# Exploring a minibinder for a Helicobacter methyltransferase

The target is methylated-DNA--protein-cysteine methyltransferase from Helicobacter.

Target sequence: MVYVAFYQSPVGKIKLVSKDNKLLEMKFLNQDTNLLPIKEICEKCDEVVLRQTREWLDEYFSGKSPKSKEISLNPSGSKFAKVVWELLLKIPYGRVCTYGELAKEVARITHKNKMSAQAIGGALKRNPIPIIIPCHRVIGANGKLTGYAGGIKRKIALLECEKADMVNLYHFE

Starting binder sequence: MQKYLDRIDSLRDISDFHKDVVKNALRRLVEGLESGKYSLEKVERYYRYVRKNPELYEGRYEPLVKGVEEVIKEGRRERRRRQ

Computed backbone of the complex, before any changes:
């Protein structure tokens, strides 16, 4: 049975989807240009993973690296996308990496000489569990803050919530 | 600096989360300059980015921009004192 719950976040209302006590999906439902809390009522959920996910998000949006137990994830996607998402999970809270660094690591793991930046970007865009799988921590060449499926405003808010070193990133222009 | 943090806190219709994002950015600039983690030139680059992208900060833009300007002015004054 698939379970659905909603979470009211400072960066937009989030739909949560679970099955077999594993989180399948997190989806932003509205534009993230709203600086005010969304007023819609969140539905209750029956699965433990959805309660754990809400607790994780509460801790995250309070400005802390969540210390709650790891959320059991089951994101759907290609084998390639899953390799990318597993690598994203290794990017520490408040840290960033570049598309180039990620591509190099993916190429190493998949035993390929090189990896398409377009393929990496596609996998990041298809991330079904944003925030927890931290695609917002991937930045462009020379530190450019571009290419976030949830919008650049949301990416900045998440990185600053994590206290990422925005000042030392290259090429803010 | 405290006056710009207070102005951010007084903003209406902006969540505490979004207020904290901007206030913490200002605190990090001050601490970074004092500790030597940030050069004045890097803080000036950050300032130009903020000025070019007002839509990213919306109602928080004015106190953020003014706060960063004050950080830069104090950094320039401190450099002159050491000369």
């Amino acid at each position: 049975m698939v379970y659905v719950a909603f979470y009211q976040s400072p960066v937009g209302k989030i739909k949560l989807v679970s099955k077999d006590n594993k989180l399948l999906e997190m989806k932003f439902l509205n534009q993230d240009t709203n600086l005010l809390p969304i007023k819609e009522i969140c539905e209750k959920c029956d699965e433990v993973v959805l309660r754990q996910t809400r607790e994780w998000l509460d801790e995250y949006f309070s400005g802390k690296s969540p210390k709650s137990k790891e959320i059991s994830l089951n994101p759907s996607g290609s084998k390639f996308a899953k390799v990318v998402w597993e690598l994203l999970l290794k990017i520490p809270y408040g840290r960033v990496c570049t598309y180039g660094e990620l591509a190099k690591e993916v190429a190493r793991i998949t035993h390929k000489n090189k990896m398409s930046a377009q393929a990496i970007g596609g996998a990041l865009k298809r991330n079904p569990i944003p925030i927890i799988i931290p695609c917002h921590r991937v930045i462009g060449a020379n530190g450019k803050l571009t290419g976030y499926a949830g919008g650049i405003k949301r990416k900045i808010a998440l990185l600053e919530c994590e206290k990422a070193d925005m000042v030392n990133l290259y090429h803010f222009e | 600096m405290q006056k710009y943090l207070d102005r951010i806190d007084s903003l209406r219709d902006i969540s505490d989360f979004h207020k904290d994002v901007v206030k913490n950015a200002l605190r990090r600039l001050v601490e970074g300059l004092e500790s030597g983690k940030y050069s004045l030139e890097k803080v000036e680059r950050y300032y130009r980015y903020v000025r070019k992208n007002p839509e990213l900060y919306e109602g928080r833009y004015e106190p953020l921009v003014k706060g960063v300007e004050e950080v830069i002015k104090e950094g320039r004054r401190e450099r002159r004192r050491r000369q």

All structures here are computer models, and all binding effects are predicted from them rather than measured.

## Round 1

Judge the binder variant Ala25Ile+Lys42Ala: does binding drop?

Result: No, predicted binding holds about steady, so the starting design remains the baseline. In binder helix 2, Ile25 rests against target Glu160, which alanine only grazed. In helix 3, Ala42 gives up lysine's hydrogen bond to target Asn168. The two changes may offset each other.

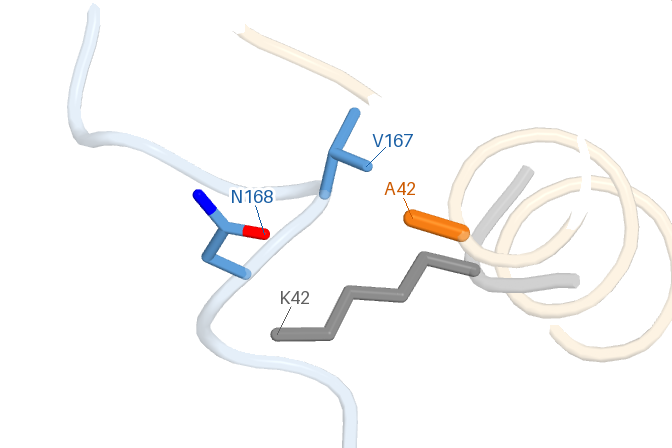
Lys42Ala beside target Val167 and Asn168, with the old side chain gray, the new one orange and target residues blue. Only one of the repeated predictions is pictured each time, with dashes for its possible hydrogen bonds; the description keeps to bonds found in a majority of the models.

## Round 2

What happens to binding when the binder carries Asp13Phe+Glu58Asp?

Result: Binding is predicted to improve greatly, and both loop swaps enter the baseline. Position 13 makes no stable target contact either way, and the shorter Asp58 loses a salt bridge to target Lys153. The benefit may be indirect: binder Tyr46 now hydrogen-bonds to target Glu160 and meets Met166, while binder Arg28 settles against target Lys163.

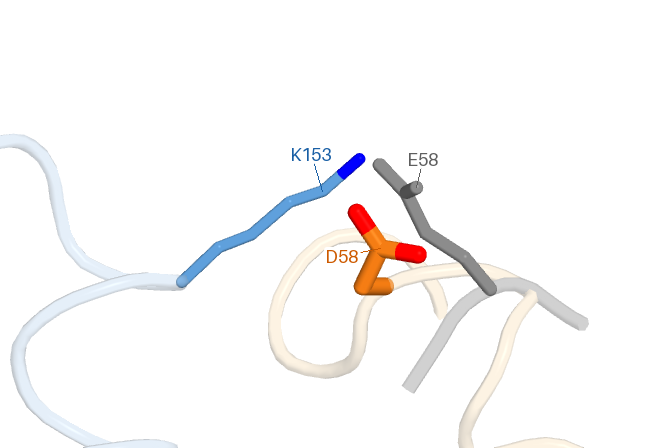
Glu58Asp near target Lys153, with the old binder superimposed on the new pose.

## Round 3

Would Phe13Asp+Asn53His be a gain or a loss for binding?

Result: A large predicted loss, so the baseline stands. Neither loop position holds the target before or after. Elsewhere, binder Tyr57 loses its packing against target Ile156 and its hydrogen bond to Glu160. That suggests a disturbed loop, though this round cannot say which swap is responsible.

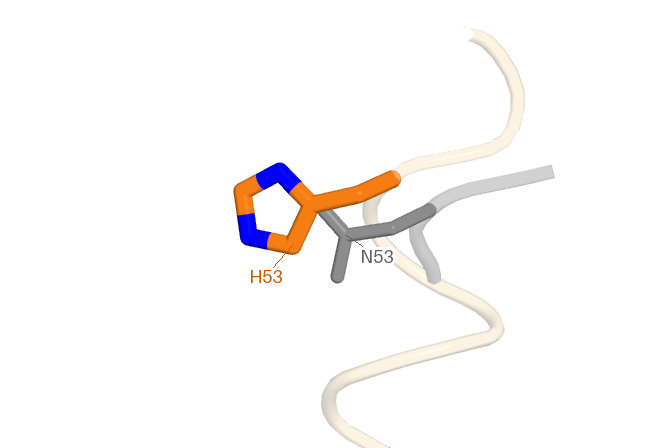
Asn53His, with no target residue near enough to draw.

## Round 4

Should Ala25Ile+Lys42Ala+Tyr61Ser go into the design?

Result: Yes; the trio is predicted to boost binding and is kept. Ile25 again meets target Glu160, and Ala42 loses the bond to target Asn168. In helix 4, Ser61 gives up tyrosine's contact with target Ala157. Nearby, binder Asp58 and Arg60 form salt bridges with target Lys153 and Glu160 respectively, while binder Arg28 and Tyr46 lose their bonds to Glu160. Tyr61Ser is the addition since round 1, but the baseline has also changed, so it cannot take sole credit.

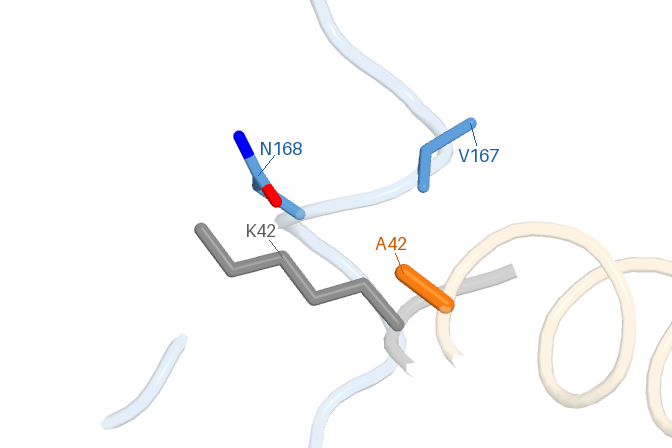
Lys42Ala with target Val167 and Asn168.

## Round 5

After Asn24Lys+Arg60His, does binding go down?

Result: Yes, predicted binding falls sharply, and both swaps are dropped. Before, Asn24 in helix 2 brushed target Lys163, and loop residue Arg60 paired with target Glu160. The variant cannot be placed reliably, so its contacts are unknown. Plausibly, the new lysine repels target Lys163, while the shorter, mostly neutral histidine cannot sustain the salt bridge.

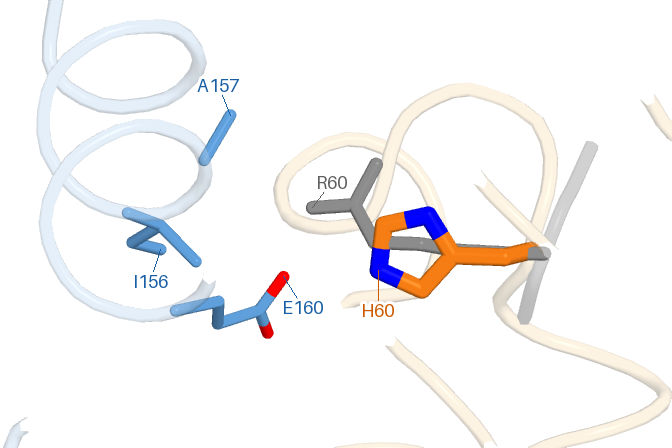
Arg60His overlaid on the earlier pose, near target Ile156, Ala157 and Glu160.

## Round 6

How would you characterise the effect of Tyr38Phe+Leu56Ala+Asp58Ser?

Result: Strongly unfavourable for predicted binding; the baseline stays. No dependable bound arrangement emerges, but each loop swap removes something that was in use. Phe38 lacks the hydroxyl for bonding to target Asp165, Ala56 has little bulk to cover target Ile156, and Ser58 has no charge to pair with target Lys153. Their individual costs cannot be separated.

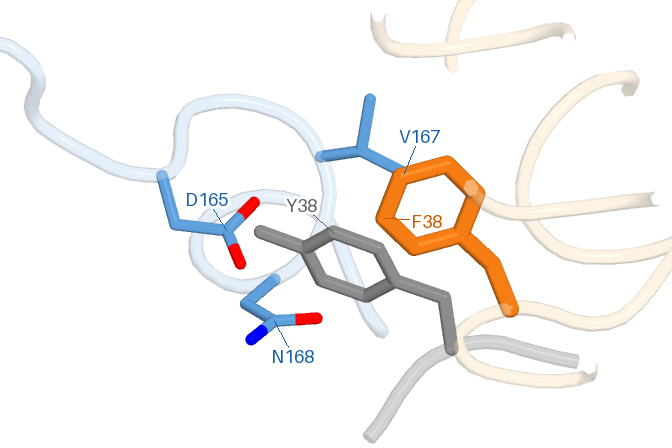
Tyr38Phe with target Asp165, Val167 and Asn168.

## Round 7

Judge Asn53His on its own: does binding drop?

Result: No, predicted binding climbs, and His53 is carried forward. Neither side chain at this loop position makes lasting contact with the target, so the contacts do not explain the gain. It does point suspicion for the loss in round 3 toward Phe13Asp.

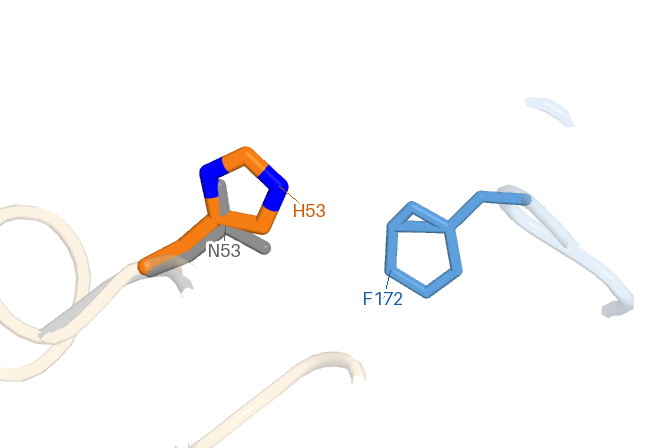
Asn53His with target Phe172.

## Round 8

What happens to binding with Phe17Val+Lys37Gly?

Result: Binding is expected to deteriorate badly, and neither swap is kept. In the baseline, Phe17 of helix 2 nestles against target Pro10, Phe61 and Cys161, while loop residue Lys37 forms a salt bridge with target Asp165. The variant's placement is uncertain. Valine probably underfills the hydrophobic patch, and glycine removes the charge and may loosen the loop.

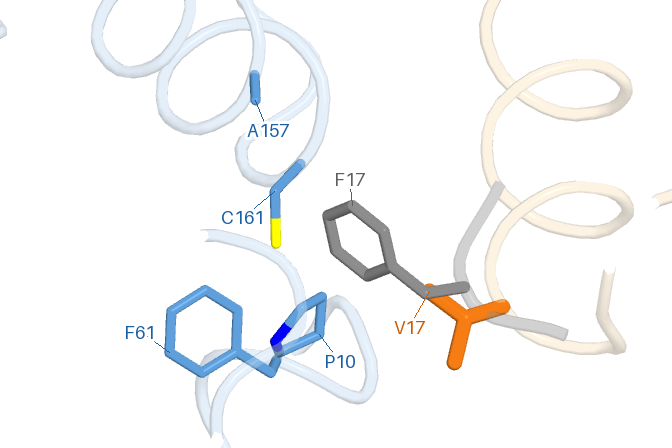
Phe17Val overlaid on the earlier pose, with target Pro10, Phe61, Ala157 and Cys161.

## Round 9

Would Phe13Asp alone be a gain or a loss?

Result: A predicted loss, so Phe13 stays. Neither residue engages the target steadily, leaving the cause unclear. Phenylalanine might support the shape of the binder's loop, or an added negative charge might be unwelcome there. Either reading fits rounds 2 and 3.

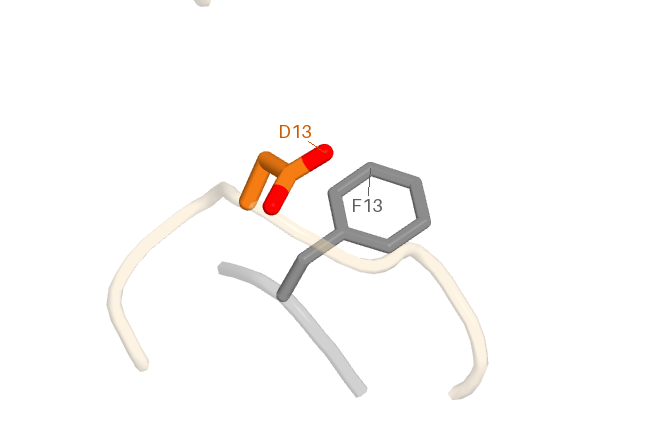
Phe13Asp, with no target residue within drawing range.

## Round 10

Should Ile25His+Asp58Glu go into the design?

Result: No; the pair is predicted to undermine binding severely. His25 hydrogen-bonds to target Glu160 and touches Met166, and Glu58 keeps the salt bridge to target Lys153. However, binder Arg60 loses its bridge to Glu160 as binder Arg28 gains one, and binder Lys37 parts from target Asp165. Histidine may disrupt the arrangement around Glu160, so a new hydrogen bond need not mean a better interface.

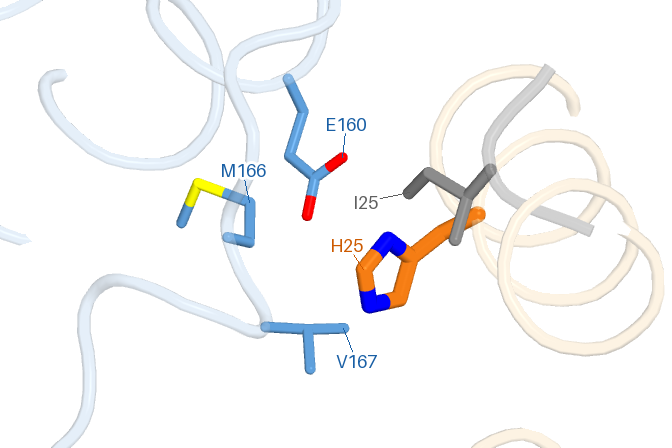
Ile25His with target Glu160, Met166 and Val167.

## Round 11

Does binding go down after Tyr38His+Asp58Pro?

Result: No, predicted binding goes up instead, and both swaps join the baseline. His38 preserves tyrosine's hydrogen bond to target Asp165 and its contact with Val167. Pro58 gives up the salt bridge to target Lys153, which therefore looks dispensable; proline may compensate by stiffening the loop. Binder Tyr49 also gains a hydrogen bond to the backbone of target His171. Neither swap is tested alone.

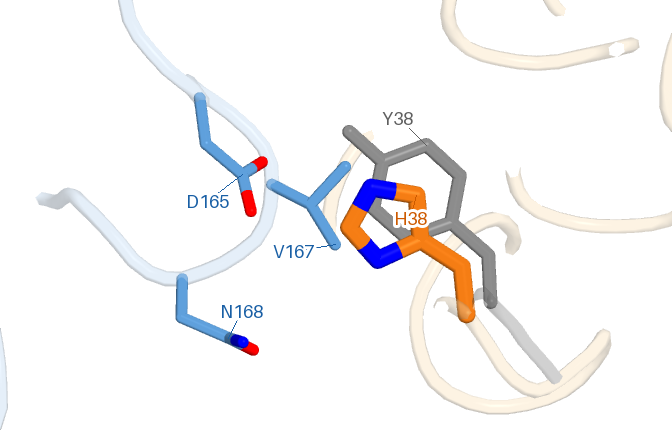
Tyr38His with target Asp165, Val167 and Asn168.

## Round 12

How would you characterise the effect of Arg28Tyr+Ala42Ile?

Result: Unfavourable: predicted binding suffers greatly, and the baseline is unchanged. Arg28 in helix 2 lay along target Lys163 and hydrogen-bonded to its backbone, while Ala42 just reached target Val167. With no trustworthy model of the variant complex, the cause is conjecture: a rigid tyrosine may not reproduce arginine's bond, and branched isoleucine may crowd Val167.

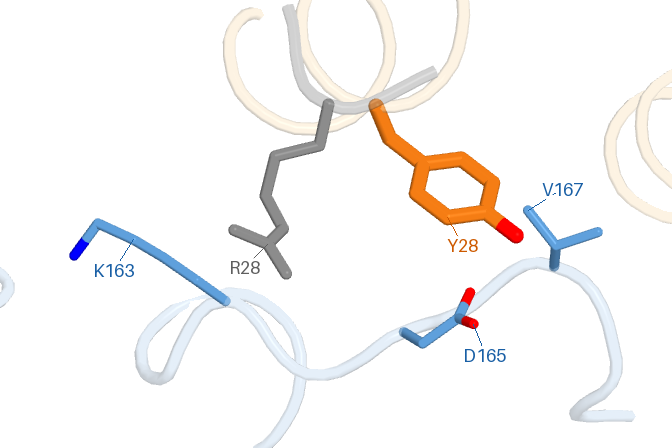
Arg28Tyr overlaid on the earlier pose, near target Lys163, Asp165 and Val167.

## Round 13

Judge the Arg28Asp+Tyr46Leu variant: does binding drop?

Result: Yes, computed binding drops steeply, and the pair is discarded. Asp28 loses arginine's hold on target Lys163 and puts a negative charge near target Asp165. Repulsion may explain why binder Lys37 and His38 also lose their bonds to Asp165. In helix 3, Leu46 touches target Tyr170, whereas tyrosine covered Met166 and Val167.

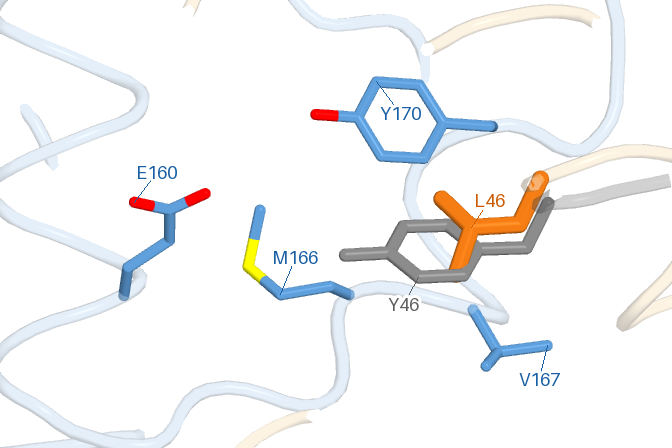
Tyr46Leu with target Glu160, Met166, Val167 and Tyr170.

## Round 14

What happens when the binder carries Phe17Ile+Tyr49Asn?

Result: Modelled binding deteriorates markedly, so the baseline holds. Ile17 still reaches target Pro10 but no longer Phe61 or Cys161. In helix 3, Asn49 only skims target Tyr170 and His171, losing tyrosine's packing and its hydrogen bond to the target backbone. Both sites may need the reach of an aromatic ring, though the swaps are not separated.

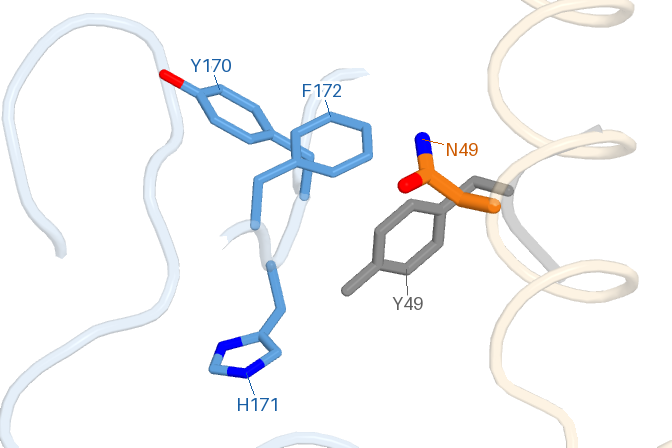
Tyr49Asn with target Tyr170, His171 and Phe172.

## Round 15

Would Arg60Glu be a gain or a loss for binding?

Result: A large predicted loss, so Arg60 stays. Reversing the charge breaks the salt bridge to target Glu160 and leaves Glu60 without a stable target contact, probably because the two acids repel. The binder shifts, and its Tyr49 loses the bond to target His171. Binder Arg28 now pairs with Glu160, but apparently cannot make up the difference.

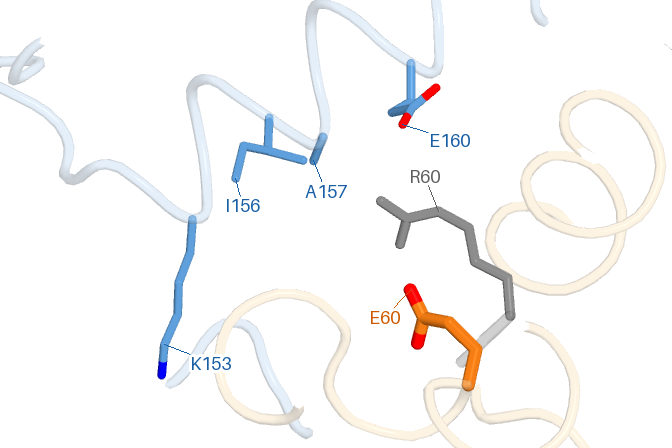
Arg60Glu with target Lys153, Ile156, Ala157 and Glu160.

## Which design comes out best?

The design from round 11 leads, with far better predicted binding than the start. It carries Asp13Phe+Ala25Ile+Tyr38His+Lys42Ala+Asn53His+Glu58Pro+Tyr61Ser.

Final binder sequence: MQKYLDRIDSLRFISDFHKDVVKNILRRLVEGLESGKHSLEAVERYYRYVRKHPELYPGRSEPLVKGVEEVIKEGRRERRRRQ

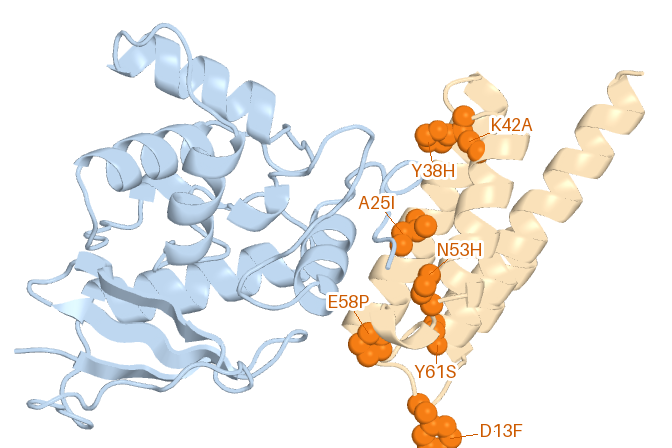
The final complex, with the target pale blue, the binder pale orange and side chains that differ from the start as orange spheres.

## What does this target want from a binder?

The predictions favour large side chains over the target's nonpolar patches: binder Phe17 on target Pro10, Phe61 and Cys161; binder Tyr46 on target Met166 and Val167; binder Tyr49 on target Tyr170; and binder Leu56 and Tyr57 on target Ile156.

They also favour partners for the target's acids. Target Glu160 takes a positive charge from binder Arg60, with nonpolar Val21 and Ile25 alongside. Target Asp165 takes binder Lys37 and a hydrogen-bond donor at position 38, either histidine or tyrosine. Binder Arg28 adds a bond to the backbone of target Lys163.

Single swaps support binder Arg60, Phe13 and His53, the last two despite lacking steady target contacts. The other preferences rest on modelled contacts and combined swaps, and are less certain. The predictions argue against acids near target Glu160 or Asp165, against shrinking the aromatic contacts, and against valuing every polar bond alike: the best design does without the original links to target Lys153 and Asn168.